# Swapping residues in a minibinder against a minor tail protein

The target is a minor tail protein, or possibly one domain of it: MTEYAGLYTPVNFVDPPTPSGLPEDLTPVGYITHDERGFITGSMFCQPRCVESNAMGRLYLRHDNYSASKALWYVQGGALVARPMLPYTLRENVLVGVPQGATLRIEGVEYTADGTDIELSFSHSGTFIVEVDPFPYQAFEVEVEYEAPTQS

The starting binder: GNLFFNIPEDGDDFEGSPIEDVVSEVDESEIEFESEDDKKLFKAFKRAIKNINSPKARKALGKILRKMKDKGLLKKVMKKIIEKELELNR

In silico complex, binder last:
Amino acid sequence: MTEYAGLYTPVNFVDPPTPSGLPEDLTPVGYITHDERGFITGSMFCQPRCVESNAMGRLYLRHDNYSASKALWYVQGGALVARPMLPYTLRENVLVGVPQGATLRIEGVEYTADGTDIELSFSHSGTFIVEVDPFPYQAFEVEVEYEAPTQS
Amino acid sequence: GNLFFNIPEDGDDFEGSPIEDVVSEVDESEIEFESEDDKKLFKAFKRAIKNINSPKARKALGKILRKMKDKGLLKKVMKKIIEKELELNR
Repeated sequence: MTEYAGLYTPVNFVDPPTPSGLPEDLTPVGYITHDERGFITGSMFCQPRCVESNAMGRLYLRHDNYSASKALWYVQGGALVARPMLPYTLRENVLVGVPQGATLRIEGVEYTADGTDIELSFSHSGTFIVEVDPFPYQAFEVEVEYEAPTQS
Repeated sequence: GNLFFNIPEDGDDFEGSPIEDVVSEVDESEIEFESEDDKKLFKAFKRAIKNINSPKARKALGKILRKMKDKGLLKKVMKKIIEKELELNR
């Protein structure tokens, strides 16, 4: 028979007072995960003691505005910074002011801007949506109406 | 536990602990809501979590979580969920 009764003699002493912060330790906090450019990759919410482990090696910023949209915000210098609007111009089928490295997506195909004016030409007439992501500027879409030069 | 979740945007997947069972054990009466709208928002949150495998529910969940955060409800709700999880693991 194995009975573990009374063999443990508890020391009749009072442990240090329970910290008054127990309810606060359960109050969750928010944080932003981001990449090395500062692009926001996630918005997370958990107990304070779990932030580091839940970040799983990602860069992160603990912030009250942790639900900040990755469309409108990015991380720079340990702070949330608004993504500025790109001062672009669309002249018929020429997109002007797109910086080098910006991504464009047209009909599911991705292109990379080289910093020069972008002349948009298509195989047929129609209305085309050009999606542009010029991080850290805000992403935008333009509608381009294109009439192909010759039609049999 | 380690209860966590993201607040997804359009096109993002929900990432988080499987909290559906714990959430189902939280009754609306256990939370002091400041308005009937907040209570309705919590009910919508419960429905979205219950149906988390649905792409439609996951999209709705992101909007619901953002609204709960903006109204100051999210911390209160999540604290209650954490407390419930601890009770259920005892």

All structures and effects on binding here are computed, not measured.

## Lysine 75 to proline, methionine 78 to glycine

Are these swaps in the binder's fourth helix tolerated without loss of predicted affinity? Yes, it even improves, and this variant becomes the parent sequence.

Binder Lys75 and Met78 lie against target Phe45, with Met78 also on Pro28, while their replacements only graze these residues. Elsewhere, binder Arg66 gains contact with target Ser67, and Lys79 with Thr27. Smaller side chains may let the helix settle differently, though neither swap can be credited alone.

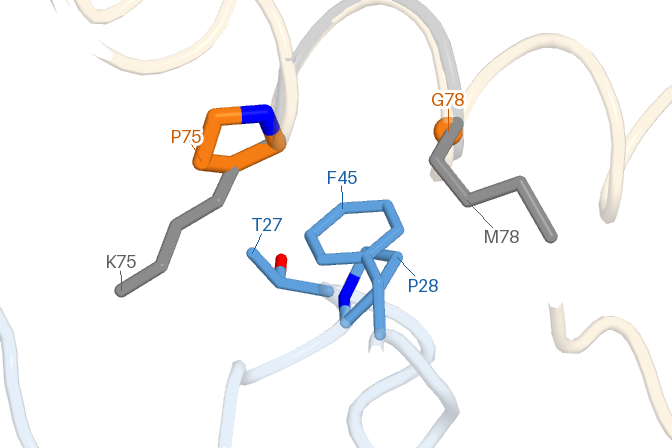
Lysine 75 to proline and methionine 78 to glycine near target Thr27, Pro28 and Phe45, with old side chains gray, new ones orange and target residues blue. These views use one predicted model apiece and draw its polar contacts as dashes; the description keeps to bonds found in a majority of the models.

## Asparagine 2 to glutamate, glutamate 9 to leucine

What happens to predicted binding with these swaps in the binder's opening loop? It falls sharply, leaving no reliable pose.

In the parent sequence, Asn2 rests on target Cys50 and hydrogen-bonds to Asn54, while Glu9 hydrogen-bonds to target Ser69 and the Lys70 backbone. Leucine's side chain cannot make such bonds, and glutamate loses asparagine's hydrogen-bond donor. Either could matter.

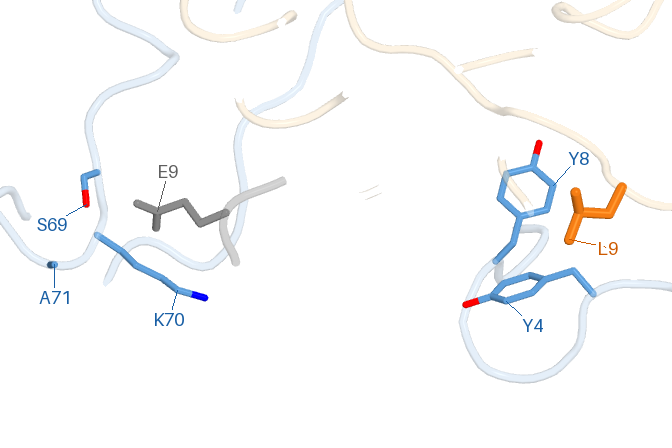
Glutamate 9 to leucine, overlaid on the parent pose near target Ser69 and Lys70.

## Phenylalanine 4 to tyrosine, isoleucine 7 to alanine

Is predicted binding lower or higher after these loop swaps? Much lower, and the model cannot place the binder with confidence.

Binder Phe4 nestles against target Val11, Phe13, Met44 and Asn54, a largely nonpolar patch that may not suit a hydroxyl. Binder Ile7 pairs backbones with target Ser43 and leans on Tyr66, which alanine would probably struggle to reach.

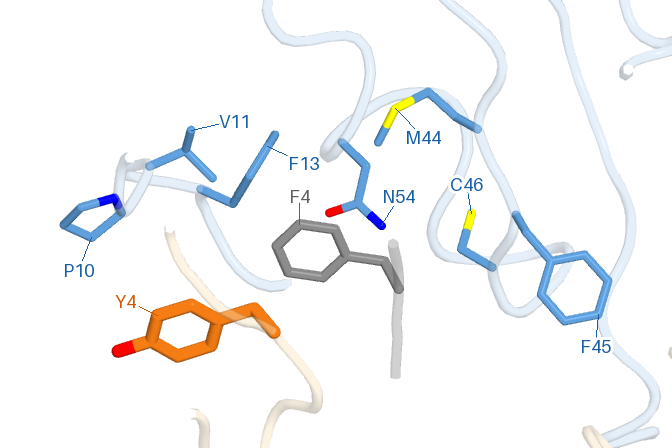
Phenylalanine 4 to tyrosine, overlaid on the parent pose near target Val11, Phe13, Met44 and Asn54.

## Phenylalanine 4 to leucine, proline 75 to arginine

Is this variant predicted to strengthen or weaken binding? Neither: it stays about the same, and the parent sequence is kept.

Binder Leu4 retains target Met44 and Asn54, loses Val11 and Phe13, and adds Cys46. Where Pro75 makes only light contact, Arg75 meets target Thr27 and forms a salt bridge with Asp64. Gains and losses may cancel, or both swaps may be neutral.

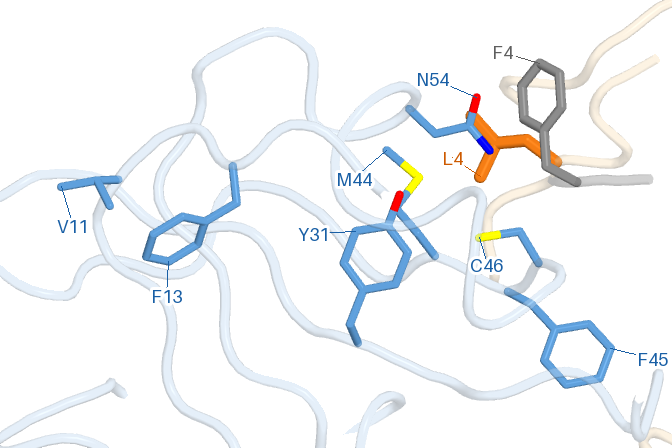
Phenylalanine 4 to leucine near target Phe13, Met44, Cys46 and Asn54.

## Glutamate 15 to tryptophan, arginine 58 to glutamate

With these swaps, would the binder be expected to hold on more firmly? No, far less firmly, and no dependable pose emerges.

The binder's loop residue Glu15 forms a salt bridge with the target's Arg58, which uncharged tryptophan cannot replace. The binder's own Arg58, in its third helix, lies against target Leu7, and glutamate there is shorter and opposite in charge.

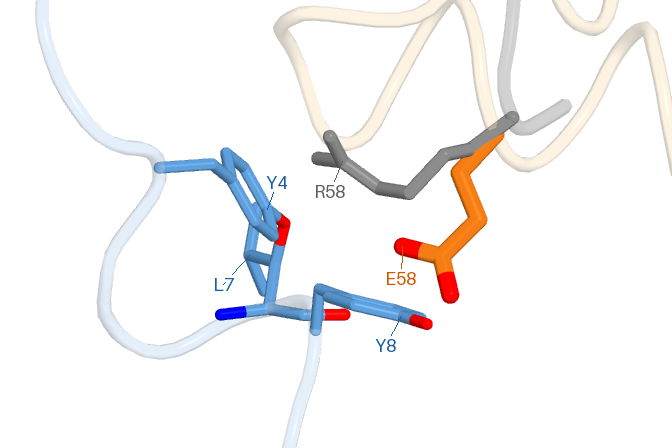
Binder arginine 58 to glutamate, overlaid on the parent pose near target Tyr4, Leu7 and Tyr8.

## Glutamate 20 to alanine, leucine 86 to asparagine

Are these swaps in the first and fourth helices tolerated without loss of predicted affinity? Yes, it is essentially unchanged, and the parent sequence stays.

Binder Glu20 only brushes target Tyr8, and Ala20 makes no consistent contact. Leu86 and Asn86 both skim target Leu26. These positions seem too peripheral to matter much.

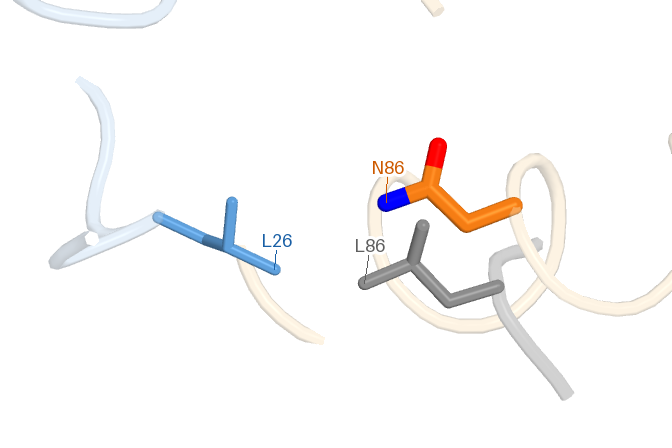
Leucine 86 to asparagine beside target Leu26.

## Arginine 66 to threonine, lysine 69 to leucine

What happens to predicted binding when the third helix takes these swaps? It drops steeply, with no trustworthy pose.

Binder Arg66 hydrogen-bonds to the backbone of target Ser67. Binder Lys69 bonds to target Asn65 and the Asp64 backbone while lying along Tyr66 and Ser67. This target loop appears to suit long hydrogen-bond donors, and threonine is short while leucine is nonpolar.

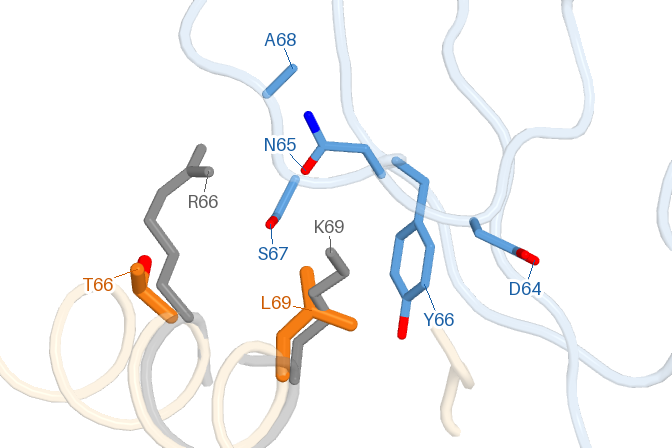
Arginine 66 to threonine and lysine 69 to leucine, overlaid on the parent pose near target Asp64 through Ala68.

## Lysine 79 to serine, isoleucine 82 to valine

Is predicted binding lower or higher after these fourth-helix swaps? Much higher, and this variant becomes the parent sequence.

Binder Lys79 presses on target Leu26 and Thr27, whereas Ser79 sits lightly against Thr18, Ser20, Leu22, Thr27 and Pro28. Val82 keeps isoleucine's contacts with target Pro28 and Gln47 but trades Leu26 for Leu22.

The pose shifts. Binder Leu3 now meets target Pro28 and Gln47, hydrogen-bonding to the latter through the backbone, while Ile7 loses its backbone pairing with target Ser43 and Arg66 stops resting on Ser67. Together, the smaller side chains may make room for a better fit.

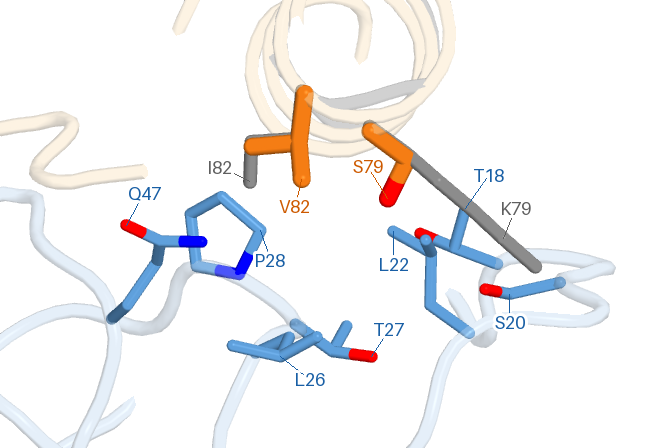
Lysine 79 to serine and isoleucine 82 to valine, with the old binder overlaid on the new pose near target Leu22, Leu26, Pro28 and Gln47.

## Arginine 66 to phenylalanine, lysine 69 to arginine

Are these swaps predicted to strengthen or weaken binding? They weaken it greatly, and the pose becomes uncertain.

Binder Lys69 now forms a salt bridge with target Asp15 and bonds to the Phe13 and Asp64 backbones. Arginine keeps the charge, but its broader tip may not fit. Alternatively, the cost may lie in Phe66, which cannot replace the bond from Arg66 to the target's Ser67 backbone.

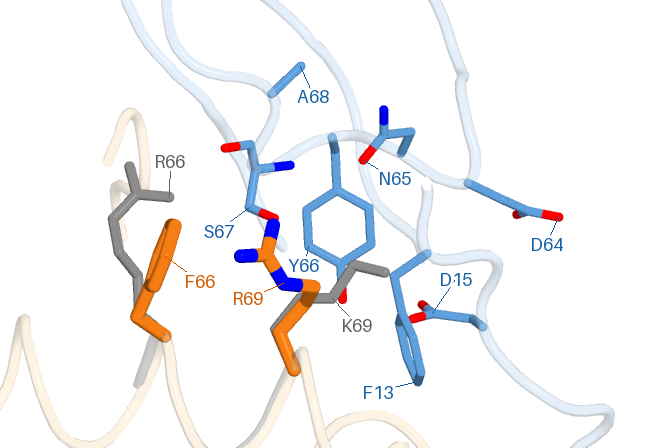
Arginine 66 to phenylalanine and lysine 69 to arginine, overlaid on the parent pose near target Phe13, Asp15, Asp64 and Ser67.

## Proline 18 to alanine, aspartate 70 to glutamate

Would this variant be expected to grip the target more firmly? Yes, and it becomes the parent sequence.

Binder position 18, in a loop, has no lasting target contact with either residue. In the third helix, Asp70 just grazes target Phe13 and Ser67, while the longer Glu70 settles against Phe13. Binder Leu3 loses its packing against target Gln47. The added reach may explain the gain, though Ala18 could help indirectly.

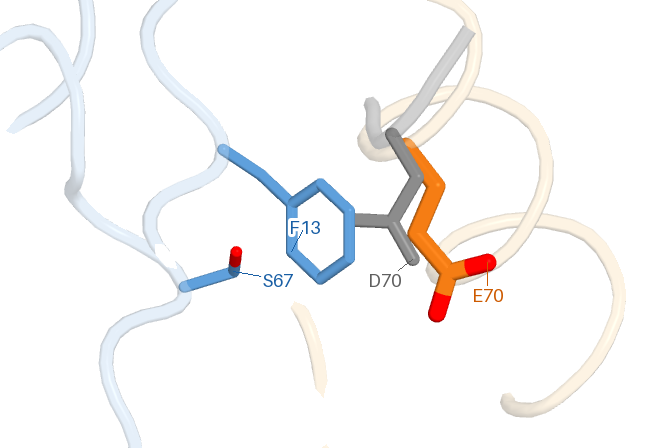
Aspartate 70 to glutamate near target Phe13 and Ser67.

## Leucine 3 to methionine, proline 75 to phenylalanine

Are these swaps tolerated without loss of predicted affinity? No, it falls heavily, and no convincing pose remains.

Binder Leu3 rests on target Pro28, and Pro75 now sits against target Asp15 and Thr18. A large ring might crowd that spot, or flexible methionine might fit Pro28 less well than branched leucine.

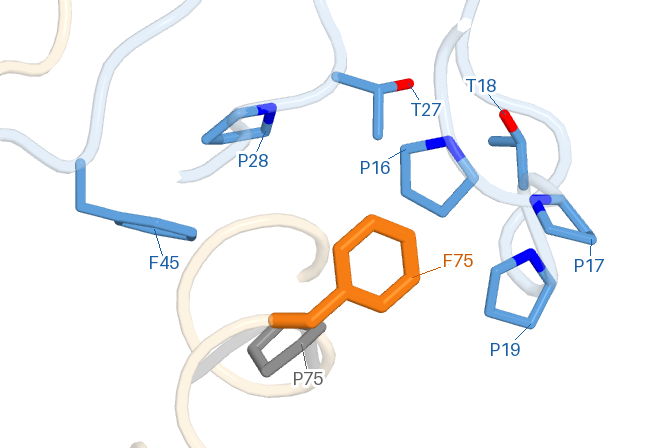
Proline 75 to phenylalanine near target Thr18, Pro28 and Phe45.

## Phenylalanine 5 to leucine, glutamate 15 to arginine

What do these loop swaps do to predicted binding? It decreases greatly, and the binder's placement is unreliable.

Binder Phe5 pairs backbones with target Phe45 and lies against it, a contact that leucine would make without an aromatic ring. Binder Arg15 replaces the salt bridge to target Arg58 with a like charge, probably causing repulsion.

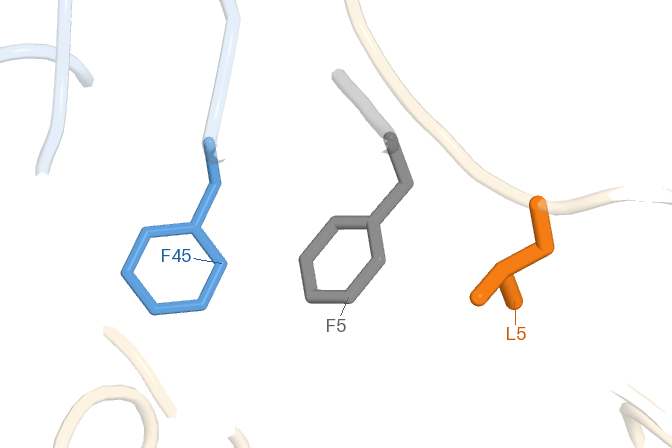
Phenylalanine 5 to leucine, overlaid on the parent pose beside target Phe45.

## Asparagine 2 to glutamine, glutamate 70 to proline

Is predicted binding lower or higher with this pair? Far lower.

Binder Gln2 preserves the contacts with target Cys50 and Asn54, but Pro70 loses target Phe13 and only brushes Ser67. Binder Ile7 leaves target Tyr66 and Ser67, and Glu9 loses its bond to Ser69. New hydrogen bonds to target Ser43 and Arg58 apparently do not compensate. Proline distorting the third helix is a plausible cause, though it is not tested alone.

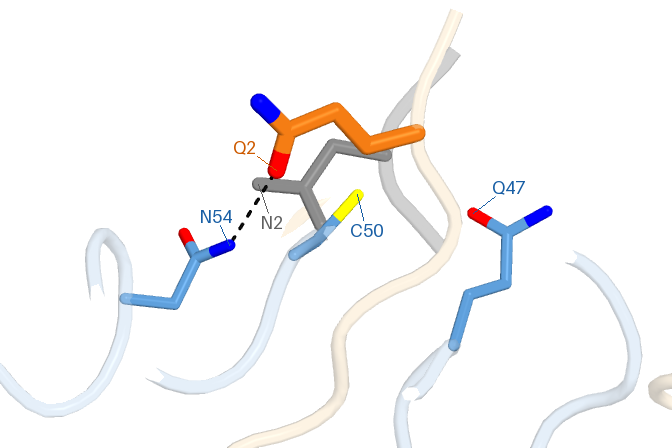
Asparagine 2 to glutamine near target Gln47, Cys50 and Asn54.

## Phenylalanine 4 to methionine, proline 75 to histidine

Is this variant predicted to strengthen or weaken binding? It is predicted to weaken it.

Binder Met4 keeps target Cys46 and Asn54 but loses Met44. His75 gives up proline's contacts with target Asp15 and Thr18, instead meeting Phe45 and hydrogen-bonding to the Pro28 backbone. Binder Leu74 also loses target Tyr66. The lost packing may outweigh the new bond.

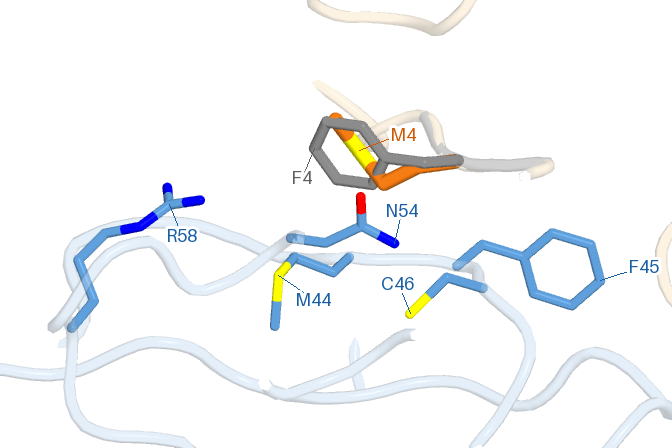
Phenylalanine 4 to methionine near target Met44, Cys46 and Asn54.

## Aspartate 12 to serine, glutamate 15 to arginine

Would the binder be expected to hold more tightly with these loop swaps? No, far more weakly, and without a credible pose.

Two salt bridges are removed: binder Asp12 with target Lys70, and binder Glu15 with target Arg58. Every variant replacing Glu15 fares badly, which suggests its charge matters, although each carries a second swap.

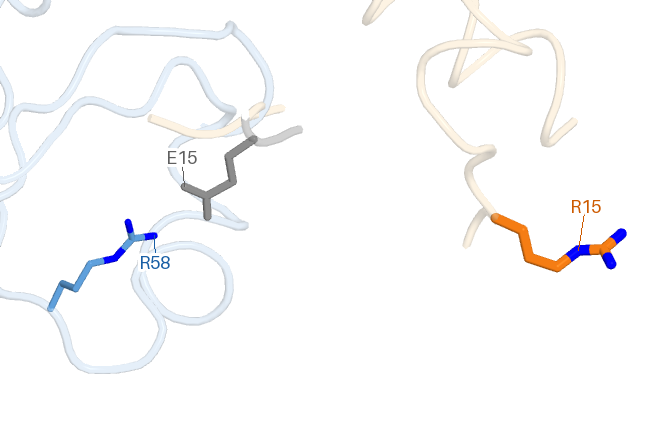
Glutamate 15 to arginine, overlaid on the parent pose beside target Arg58.

## What the predictions favor for this target

The best design carries Ala18, Glu70, Pro75, Gly78, Ser79 and Val82, and is predicted to bind far better than the start: GNLFFNIPEDGDDFEGSAIEDVVSEVDESEIEFESEDDKKLFKAFKRAIKNINSPKARKALGKILRKMKEKGLLPKVGSKIVEKELELNR

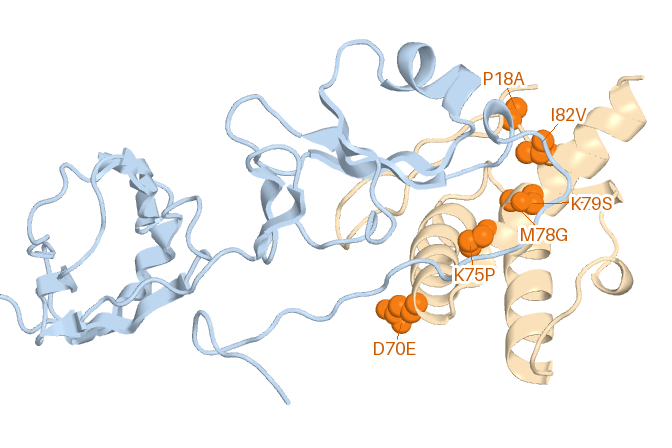
The final complex, with the target pale blue, the binder pale orange and changed side chains as orange spheres.

Because every variant combines two swaps, preferences at single positions are inferences. The predictions favor keeping the binder's opening loop along the target strand from Ser43 to Cys46. That means an amide at position 2 for target Asn54, and nonpolar Leu3, Phe4, Phe5 and Ile7 for target Pro28, Met44, Phe45 and Tyr66, respectively. Acidic side chains at binder positions 9, 12 and 15 suit target Ser69, Lys70 and Arg58.

In the third helix, they favor Arg66 reaching the target's Ser67 backbone, Lys69 pairing with target Asp15, and Glu70 lying against target Phe13. In the fourth, Leu74 covers target Phe45 and Tyr66, and compact residues at 75, 78, 79 and 82 do best, although arginine at 75 is tolerated in an earlier parent sequence.

The predictions argue against removing the loop's negative charges, putting nonpolar side chains at 66 or 69, placing proline at 70, or adding an aromatic ring at 75.